# Nanobody substitutions at a β-sheet surface of gamma-crystallin D

The nanobody covers a patch of gamma-crystallin D made of β-strands, their adjoining loops and a short helical stretch. The patch offers aromatic and methionine side chains for packing, an arginine and a glutamine for polar contacts, and exposed backbone for hydrogen bonds. Every structure and binding effect described here is computed, and none is measured.

Target sequence: LSSPSLQITFYEDRGFQGRHYECSSDHANLQPYVGRCNSIRVDSGCWMLYEQPNFSGCQYFLRRGDYPDYQQWMGLSDSIRSCRLI

Starting nanobody, 126 residues: QVQLVESGGGLVQAGGSLRLSCAVSGRTSSDSVAGWFRQAPGKEREFVATIIVGFDFILYADSVKGRFTISRDTAKNMVFLQMNSLKIEDTALYYCAVEGGLLGFHLSNTRSYDYWGQGTQVTVSS

Predicted starting complex, target first:
């Protein structure tokens, strides 16, 4: 049972639309679960997101909140490949 | 009104050390993220280090890892950059920056930071 208090949801399309993937722990490789990422919900915790697998590349710090498009986390693209709870 | 004042720059020989200080005055809703950037003549401002206070998280540019240490004194609202093993390519104007309350942001992108100091010059000689 994953805890709702440690959850981030990645959405394929802007405005929390399309396919989505919920996670509650670190992922070194999101590619099997998340193709494009154009919106995000952070329900709890703060998360570090990475453009490349294994916590590499550009890094984005997200506080709890809703991010209806990738400009909301100052992203350069819809590419998110790893994440870490901090 | 948030204001940042850097100090501690100067002339130093290669291999030497300097400690930069940044005094942050005023209050923002996002005091938890602060960083150091630098700009060499003719180059764009580049990321050096950032610290997220309250989360044991620090990020360094690859070019300074192992040589520079960012730290913060939250009680005094100060940010520091200890620079060891200085190289000629570290010569630059060094800026302290803090973000202004964004929910999410790119840690090494200058556009994520809303408040900037005027900079302190570090010059490394051979």
């Amino acid at each position: 049972l994953s805890s709702p208090s440690l959850q981030i949801t990645f959405y394929e399309d802007r405005g929390f639309q399309g396919r989505h993937y919920e996670c509650s722990s670190d992922h070194a490789n999101l590619q099997p679960y998340v193709g494009r990422c154009n919106s995000i919900r952070v329900d709890s915790g703060c998360w570090m997101l990475y453009e490349q697998p294994n916590f590499s590349g550009c890094q984005y710090f997200l506080r709890r909140g809703d991010y209806p498009d990738y400009q909301q986390w100052m992203g350069l693209s819809d590419s998110i490949r790893s994440c870490r709870l901090i | 009104q948030v204001q940042l004042v850097e100090s501690g720059g100067g002339l130093v020989q290669a291999g030497g050390s300097l400690r930069l200080s940044c005094a942050v005055s005023g209050r923002t809703s996002s005091d938890s993220v602060a960083g150091w950037f630098r700009q060499a003549p003719g180059k764009e401002r580049e990321f050096v280090a950032t610290i997220i206070v309250g989360f044991d998280f620090i990020l360094y540019a690859d070019s300074v890892k192992g040589r520079f240490t960012i730290s913060r004194d939250t009680a005094k609202n100060m940010v520091f950059l200890q620079m060891n093993s200085l190289k000629i390519e570290d010569t630059a104007l060094y800026y302290c920056a803090v973000e202004g309350g964004l929910l999410g942001f790119h840690l090494s992108n200058t556009r994520s930071y809303d408040y900037w100091g005027q900079g302190t010059q570090v010059t490394v000689s051979s």

Numbering is sequential along each chain and follows no antibody scheme. At the start, the binder's CDR3 runs along target Gln59, Phe61 and Arg63, pairing backbone with backbone. CDR1 and CDR2 add packing around target Phe61 and Met48. Each mutant is made from the best design so far and compared with it.

## p.Glu99Tyr

The CDR3 mutant p.Glu99Tyr ranks lower and is set aside. Binder Glu99 forms a salt bridge with target Arg63, which neutral tyrosine cannot replace. Losing the charge pair is a plausible cause, although the mutant cannot be placed reliably on the target.

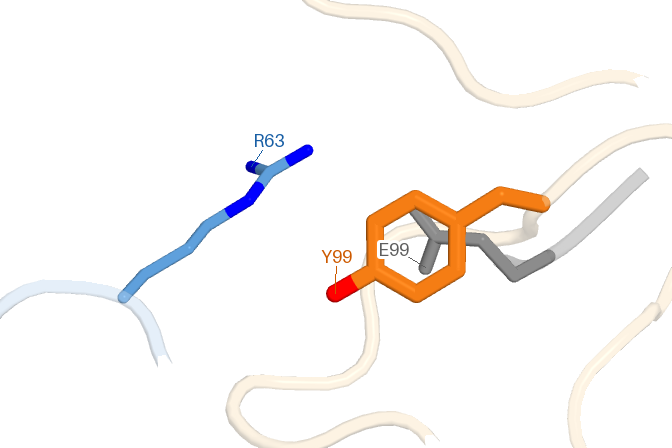
Close-up of p.Glu99Tyr, with the old side chain in gray, the new one in orange and target Arg63 in blue. Throughout, dashed lines are the polar contacts of just the one model drawn; the discussion ignores those that don't recur across predictions.

## p.His106Asn

With p.His106Asn in CDR3, the ranking is about level, and His106 stays. Histidine lies against target Cys58 and Tyr60, while the smaller asparagine retains only Tyr60. Binder Phe55 also loses contact with target Phe61, at no evident net cost.

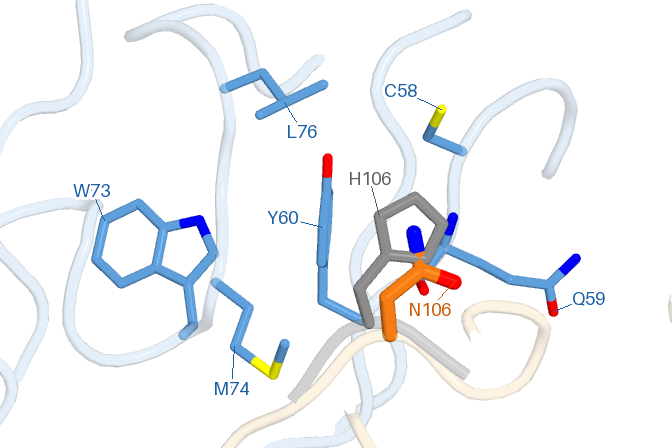
The p.His106Asn site beside target Cys58, Tyr60 and Met74.

## p.Val33Trp

In CDR1, p.Val33Trp gives a predicted loss. Binder Val33 rests on the ring of target Phe61, and the tryptophan mutant has no dependable modelled arrangement. The indole may be too large for a space that valine fits.

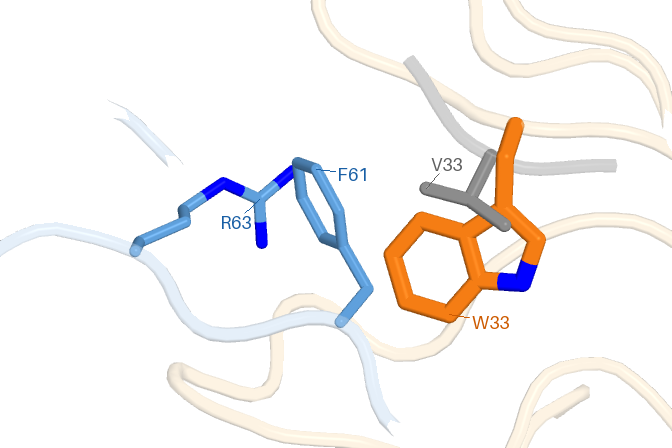
Target Phe61 and Arg63 next to p.Val33Trp.

## p.Ser29Leu

The substitution p.Ser29Leu ranks higher and is carried forward. Neither serine nor leucine at this CDR1 position touches the target consistently, so the contacts do not explain the gain. An indirect effect on loop shape is possible.

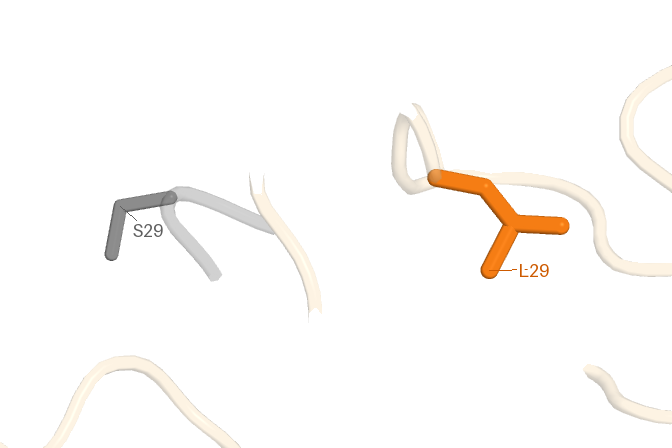
The p.Ser29Leu site, with the old binder laid onto the new pose and no target residue near enough to draw.

## p.Phe105Val

A large predicted gain follows p.Phe105Val, which joins Leu29 in the best design so far. In CDR3, Phe105 contacts target Phe61 and Met74, and its backbone hydrogen-bonds to that of Phe61. Valine gives up the packing but keeps the bond. Its compact, β-branched side chain suits extended backbone and may let the loop lie more comfortably along the target strand.

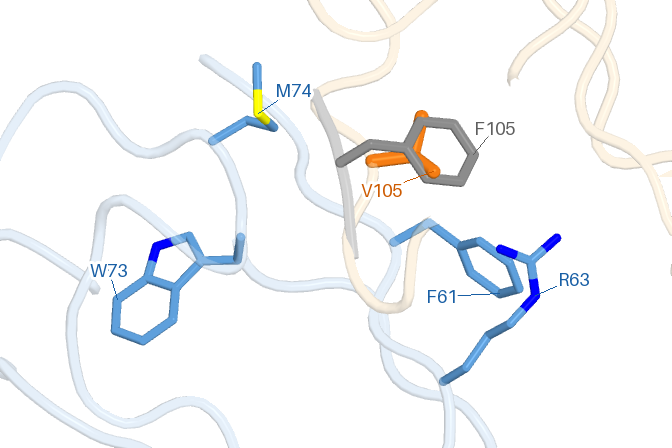
The substitution p.Phe105Val among target Phe61, Arg63, Trp73 and Met74.

## p.Ser112Arg

The mutant p.Ser112Arg ranks far lower. Binder Ser112, in CDR3, only grazes target Met74, whereas arginine packs against it and hydrogen-bonds to the backbone of target Gln72. These added contacts do not account for the loss, though confining a long, charged side chain here may be costly.

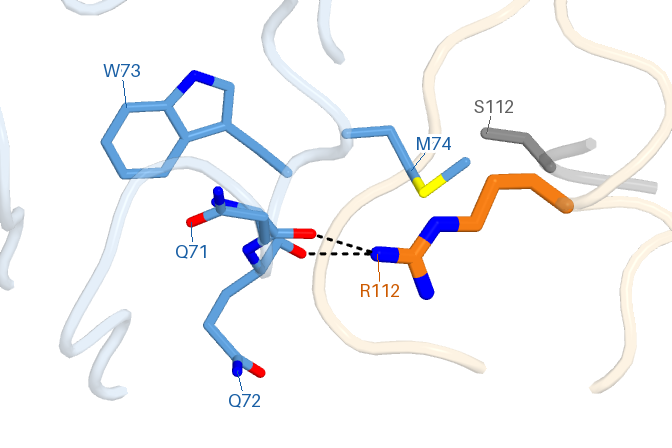
Target Gln71, Gln72, Trp73 and Met74 around p.Ser112Arg.

## p.Leu107Thr

In CDR3, p.Leu107Thr is predicted to weaken binding. Binder Leu107 sits against target Met48 and pairs its backbone with that of target Gln59. Threonine keeps the pairing and adds another hydrogen bond to the same backbone, while binder Arg111 gains contact with target Met74. The Met48 packing disappears, however, which suggests that this hydrophobic contact is worth more than the additions.

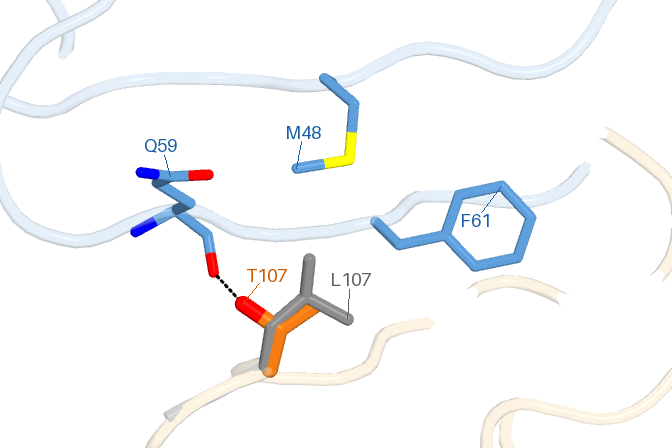
The substitution p.Leu107Thr beside target Met48, Gln59 and Phe61.

## p.Leu107Phe

With p.Leu107Phe, the predicted loss is large. Phenylalanine keeps leucine's contact with target Met48 and also packs against target Gln59 and Phe61, but the backbone bond to Gln59 is gone.

Elsewhere, binder Leu102 and Leu103 lose their hydrogen bonds to target Arg63, and binder Leu59 leaves target Gln59. Binder Leu103 and Gly104 gain contacts with target Gln72. The ring appears to push CDR3 out of its alignment with the strand.

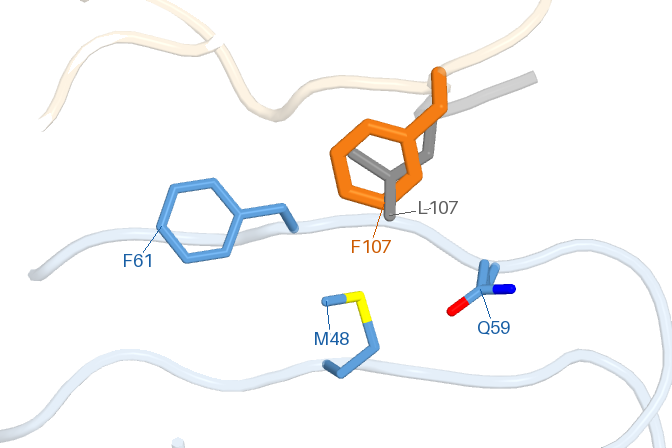
Target Met48, Gln59 and Phe61 around p.Leu107Phe.

## p.Leu107Tyr

The substitution p.Leu107Tyr ranks far lower, so Leu107 remains. Tyrosine packs against target Gln59 and hydrogen-bonds to it, but loses both leucine's backbone pairing with that residue and its contact with target Met48. As with phenylalanine, a rigid ring seems to keep the two backbones apart.

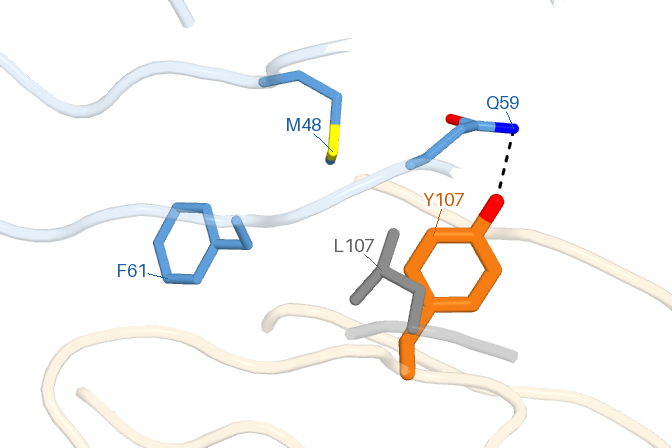
The p.Leu107Tyr site with target Met48, Gln59 and Phe61.

## p.Phe57His

In CDR2, p.Phe57His is predicted to strengthen binding and is kept alongside Leu29 and Val105. Histidine preserves phenylalanine's contact with target Met48 and adds a hydrogen bond to target Gln59, against which binder Leu107 now also packs. A ring with polar nitrogens plausibly suits this boundary between a hydrophobic side chain and an amide.

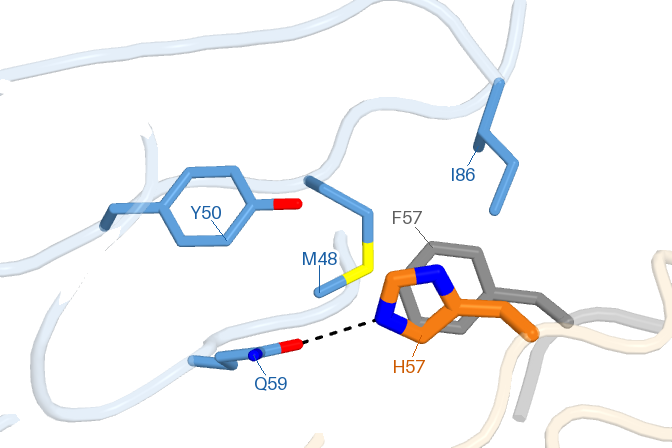
The substitution p.Phe57His among target Met48, Tyr50, Gln59 and Ile86.

## p.Leu107Trp

A large predicted loss comes with p.Leu107Trp. Leucine contacts target Met48 and Gln59 while holding the backbone bond to Gln59. The mutant's placement is too uncertain to assign contacts, but excess bulk would agree with the results for the other aromatic residues here.

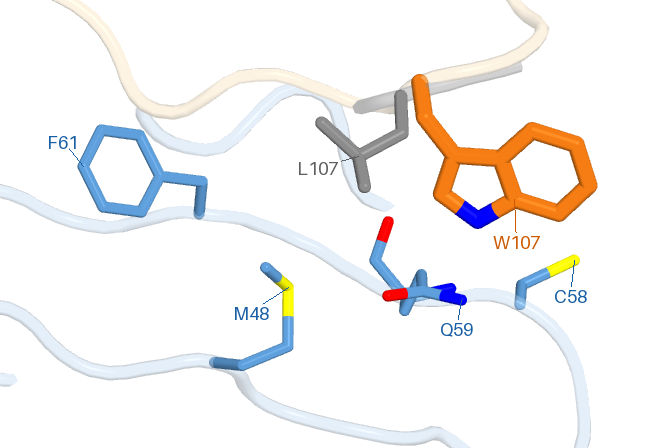
Target Met48, Cys58, Gln59 and Phe61 near p.Leu107Trp.

## p.Gly104Ile

The CDR3 mutant p.Gly104Ile ranks far lower. Binder Gly104 lightly brushes target Phe61, Leu62, Tyr67, Gln72, Trp73 and Met74. Isoleucine packs against target Tyr60, Leu62, Tyr67 and Met74, so the contacts alone do not explain the drop. The loop may need glycine's small size or backbone freedom to settle between strand and helix.

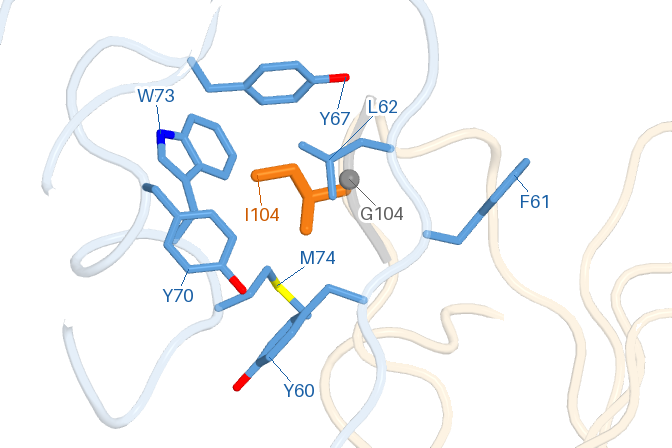
The p.Gly104Ile site amid target Tyr60, Leu62, Tyr67 and Met74.

## p.Phe55Ile

Predicted binding weakens with p.Phe55Ile in CDR2. Binder Phe55 spans target Cys46, Phe61 and Ile86, whereas isoleucine reaches only Ile86. Both side chains are hydrophobic, so the breadth of the ring is probably what matters.

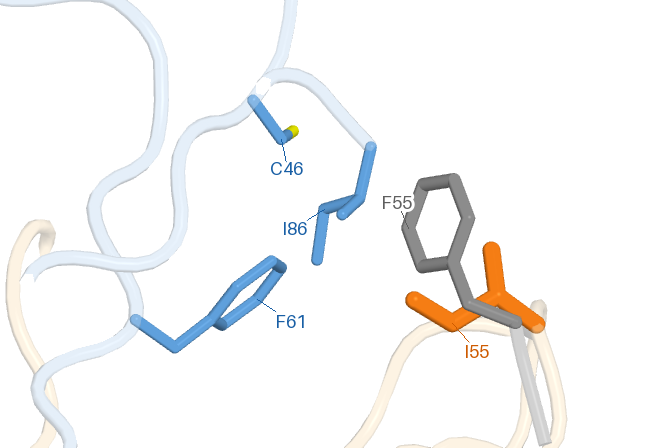
The substitution p.Phe55Ile beside target Cys46, Phe61 and Ile86.

## p.Val105Trp

The mutant p.Val105Trp ranks far below the best design so far. Tryptophan retains valine's backbone bond to target Phe61 and adds packing against that residue, while binder His106 loses contact with target Met74. Both phenylalanine and tryptophan fare much worse than valine here, suggesting that a large ring hinders the fit of the surrounding loop.

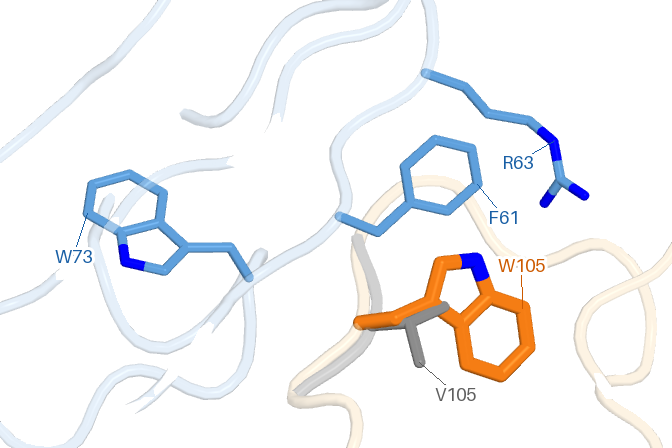
Target Phe61, Arg63 and Trp73 around p.Val105Trp.

## p.Glu99Asp

Predicted binding is essentially unchanged by p.Glu99Asp, and Glu99 is retained. Either carboxylate forms the salt bridge with target Arg63. Taken with the tyrosine result, this suggests that negative charge matters more than exact side-chain length.

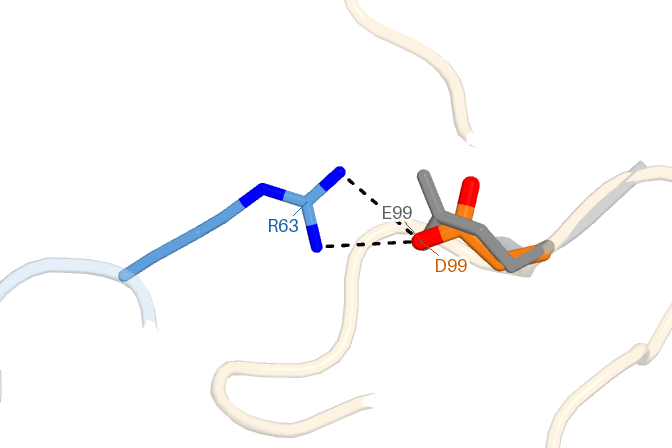
The substitution p.Glu99Asp next to target Arg63.

## p.His106Asn with Leu29, His57 and Val105

On this background, p.His106Asn ranks about the same and is not adopted. Binder His106 now contacts target Cys58, Tyr60 and Met74. Asparagine loses Cys58, keeps the other two and hydrogen-bonds to the Met74 backbone, apparently an even trade.

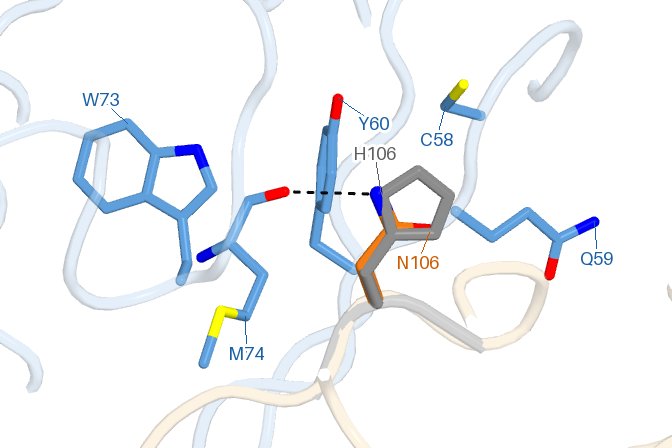
Target Cys58, Tyr60, Trp73 and Met74 around p.His106Asn.

## p.Leu107Tyr with His57

Combined with binder His57, p.Leu107Tyr is predicted to weaken binding greatly. Tyrosine still packs against target Gln59, but lacks leucine's backbone bond to it and the contact with target Met48. Binder His57 also loses its hydrogen bond to target Gln59, and binder His106 leaves target Met74. The ring seems to disturb its neighbours as well as its own site.

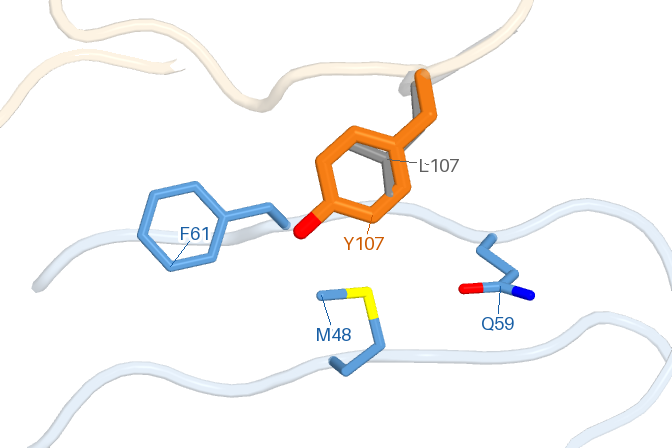
The substitution p.Leu107Tyr near target Met48, Gln59 and Phe61.

## p.Ser29Leu/p.Phe57His/p.Phe105Val

The best design overall carries p.Ser29Leu/p.Phe57His/p.Phe105Val. It ranks far higher than the start, and its interface is predicted with confidence.

Final sequence: QVQLVESGGGLVQAGGSLRLSCAVSGRTLSDSVAGWFRQAPGKEREFVATIIVGFDHILYADSVKGRFTISRDTAKNMVFLQMNSLKIEDTALYYCAVEGGLLGVHLSNTRSYDYWGQGTQVTVSS

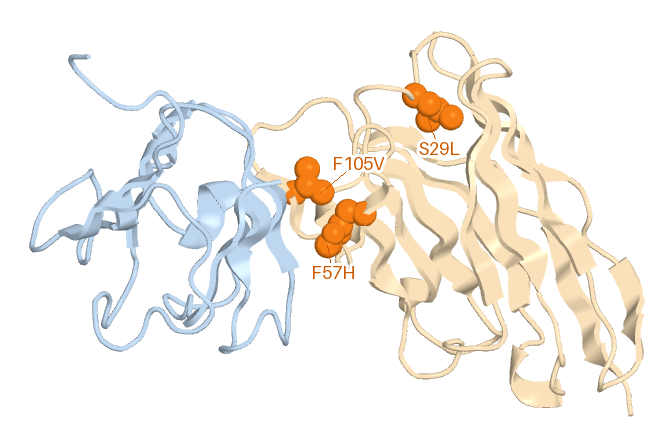
The whole final complex, with the target in pale blue, the binder in pale orange and the side chains of p.Ser29Leu/p.Phe57His/p.Phe105Val as orange spheres.

## What this surface asks of a binder

The predictions favor a CDR3 that lies close along the target backbone, with binder Leu103, Val105 and Leu107 hydrogen-bonded to target Arg63, Phe61 and Gln59, respectively. Among the residues tried, the binder does best with glycine at 104, compact valine at 105 and leucine at 107, which reaches target Met48 without breaking the pairing. Either acidic residue at binder position 99 pairs with target Arg63, and position 106 accepts histidine or asparagine.

Around this core, the predictions favor a broad aromatic ring at binder position 55 and a histidine at 57 that both packs and hydrogen-bonds. Binder Val33 and Ile52 cover target Phe61. Leucine is preferred to serine at binder position 29, for reasons the contacts leave open.

The predictions argue against aromatic bulk at binder positions 33, 105 and 107, tyrosine in place of the acid at 99, isoleucine at 104 and arginine at 112. They also disfavor shrinking the hydrophobic contacts at 55 and 107. On this surface, extra contacts appear to help only when the backbone pairing and the fit of the loop are preserved.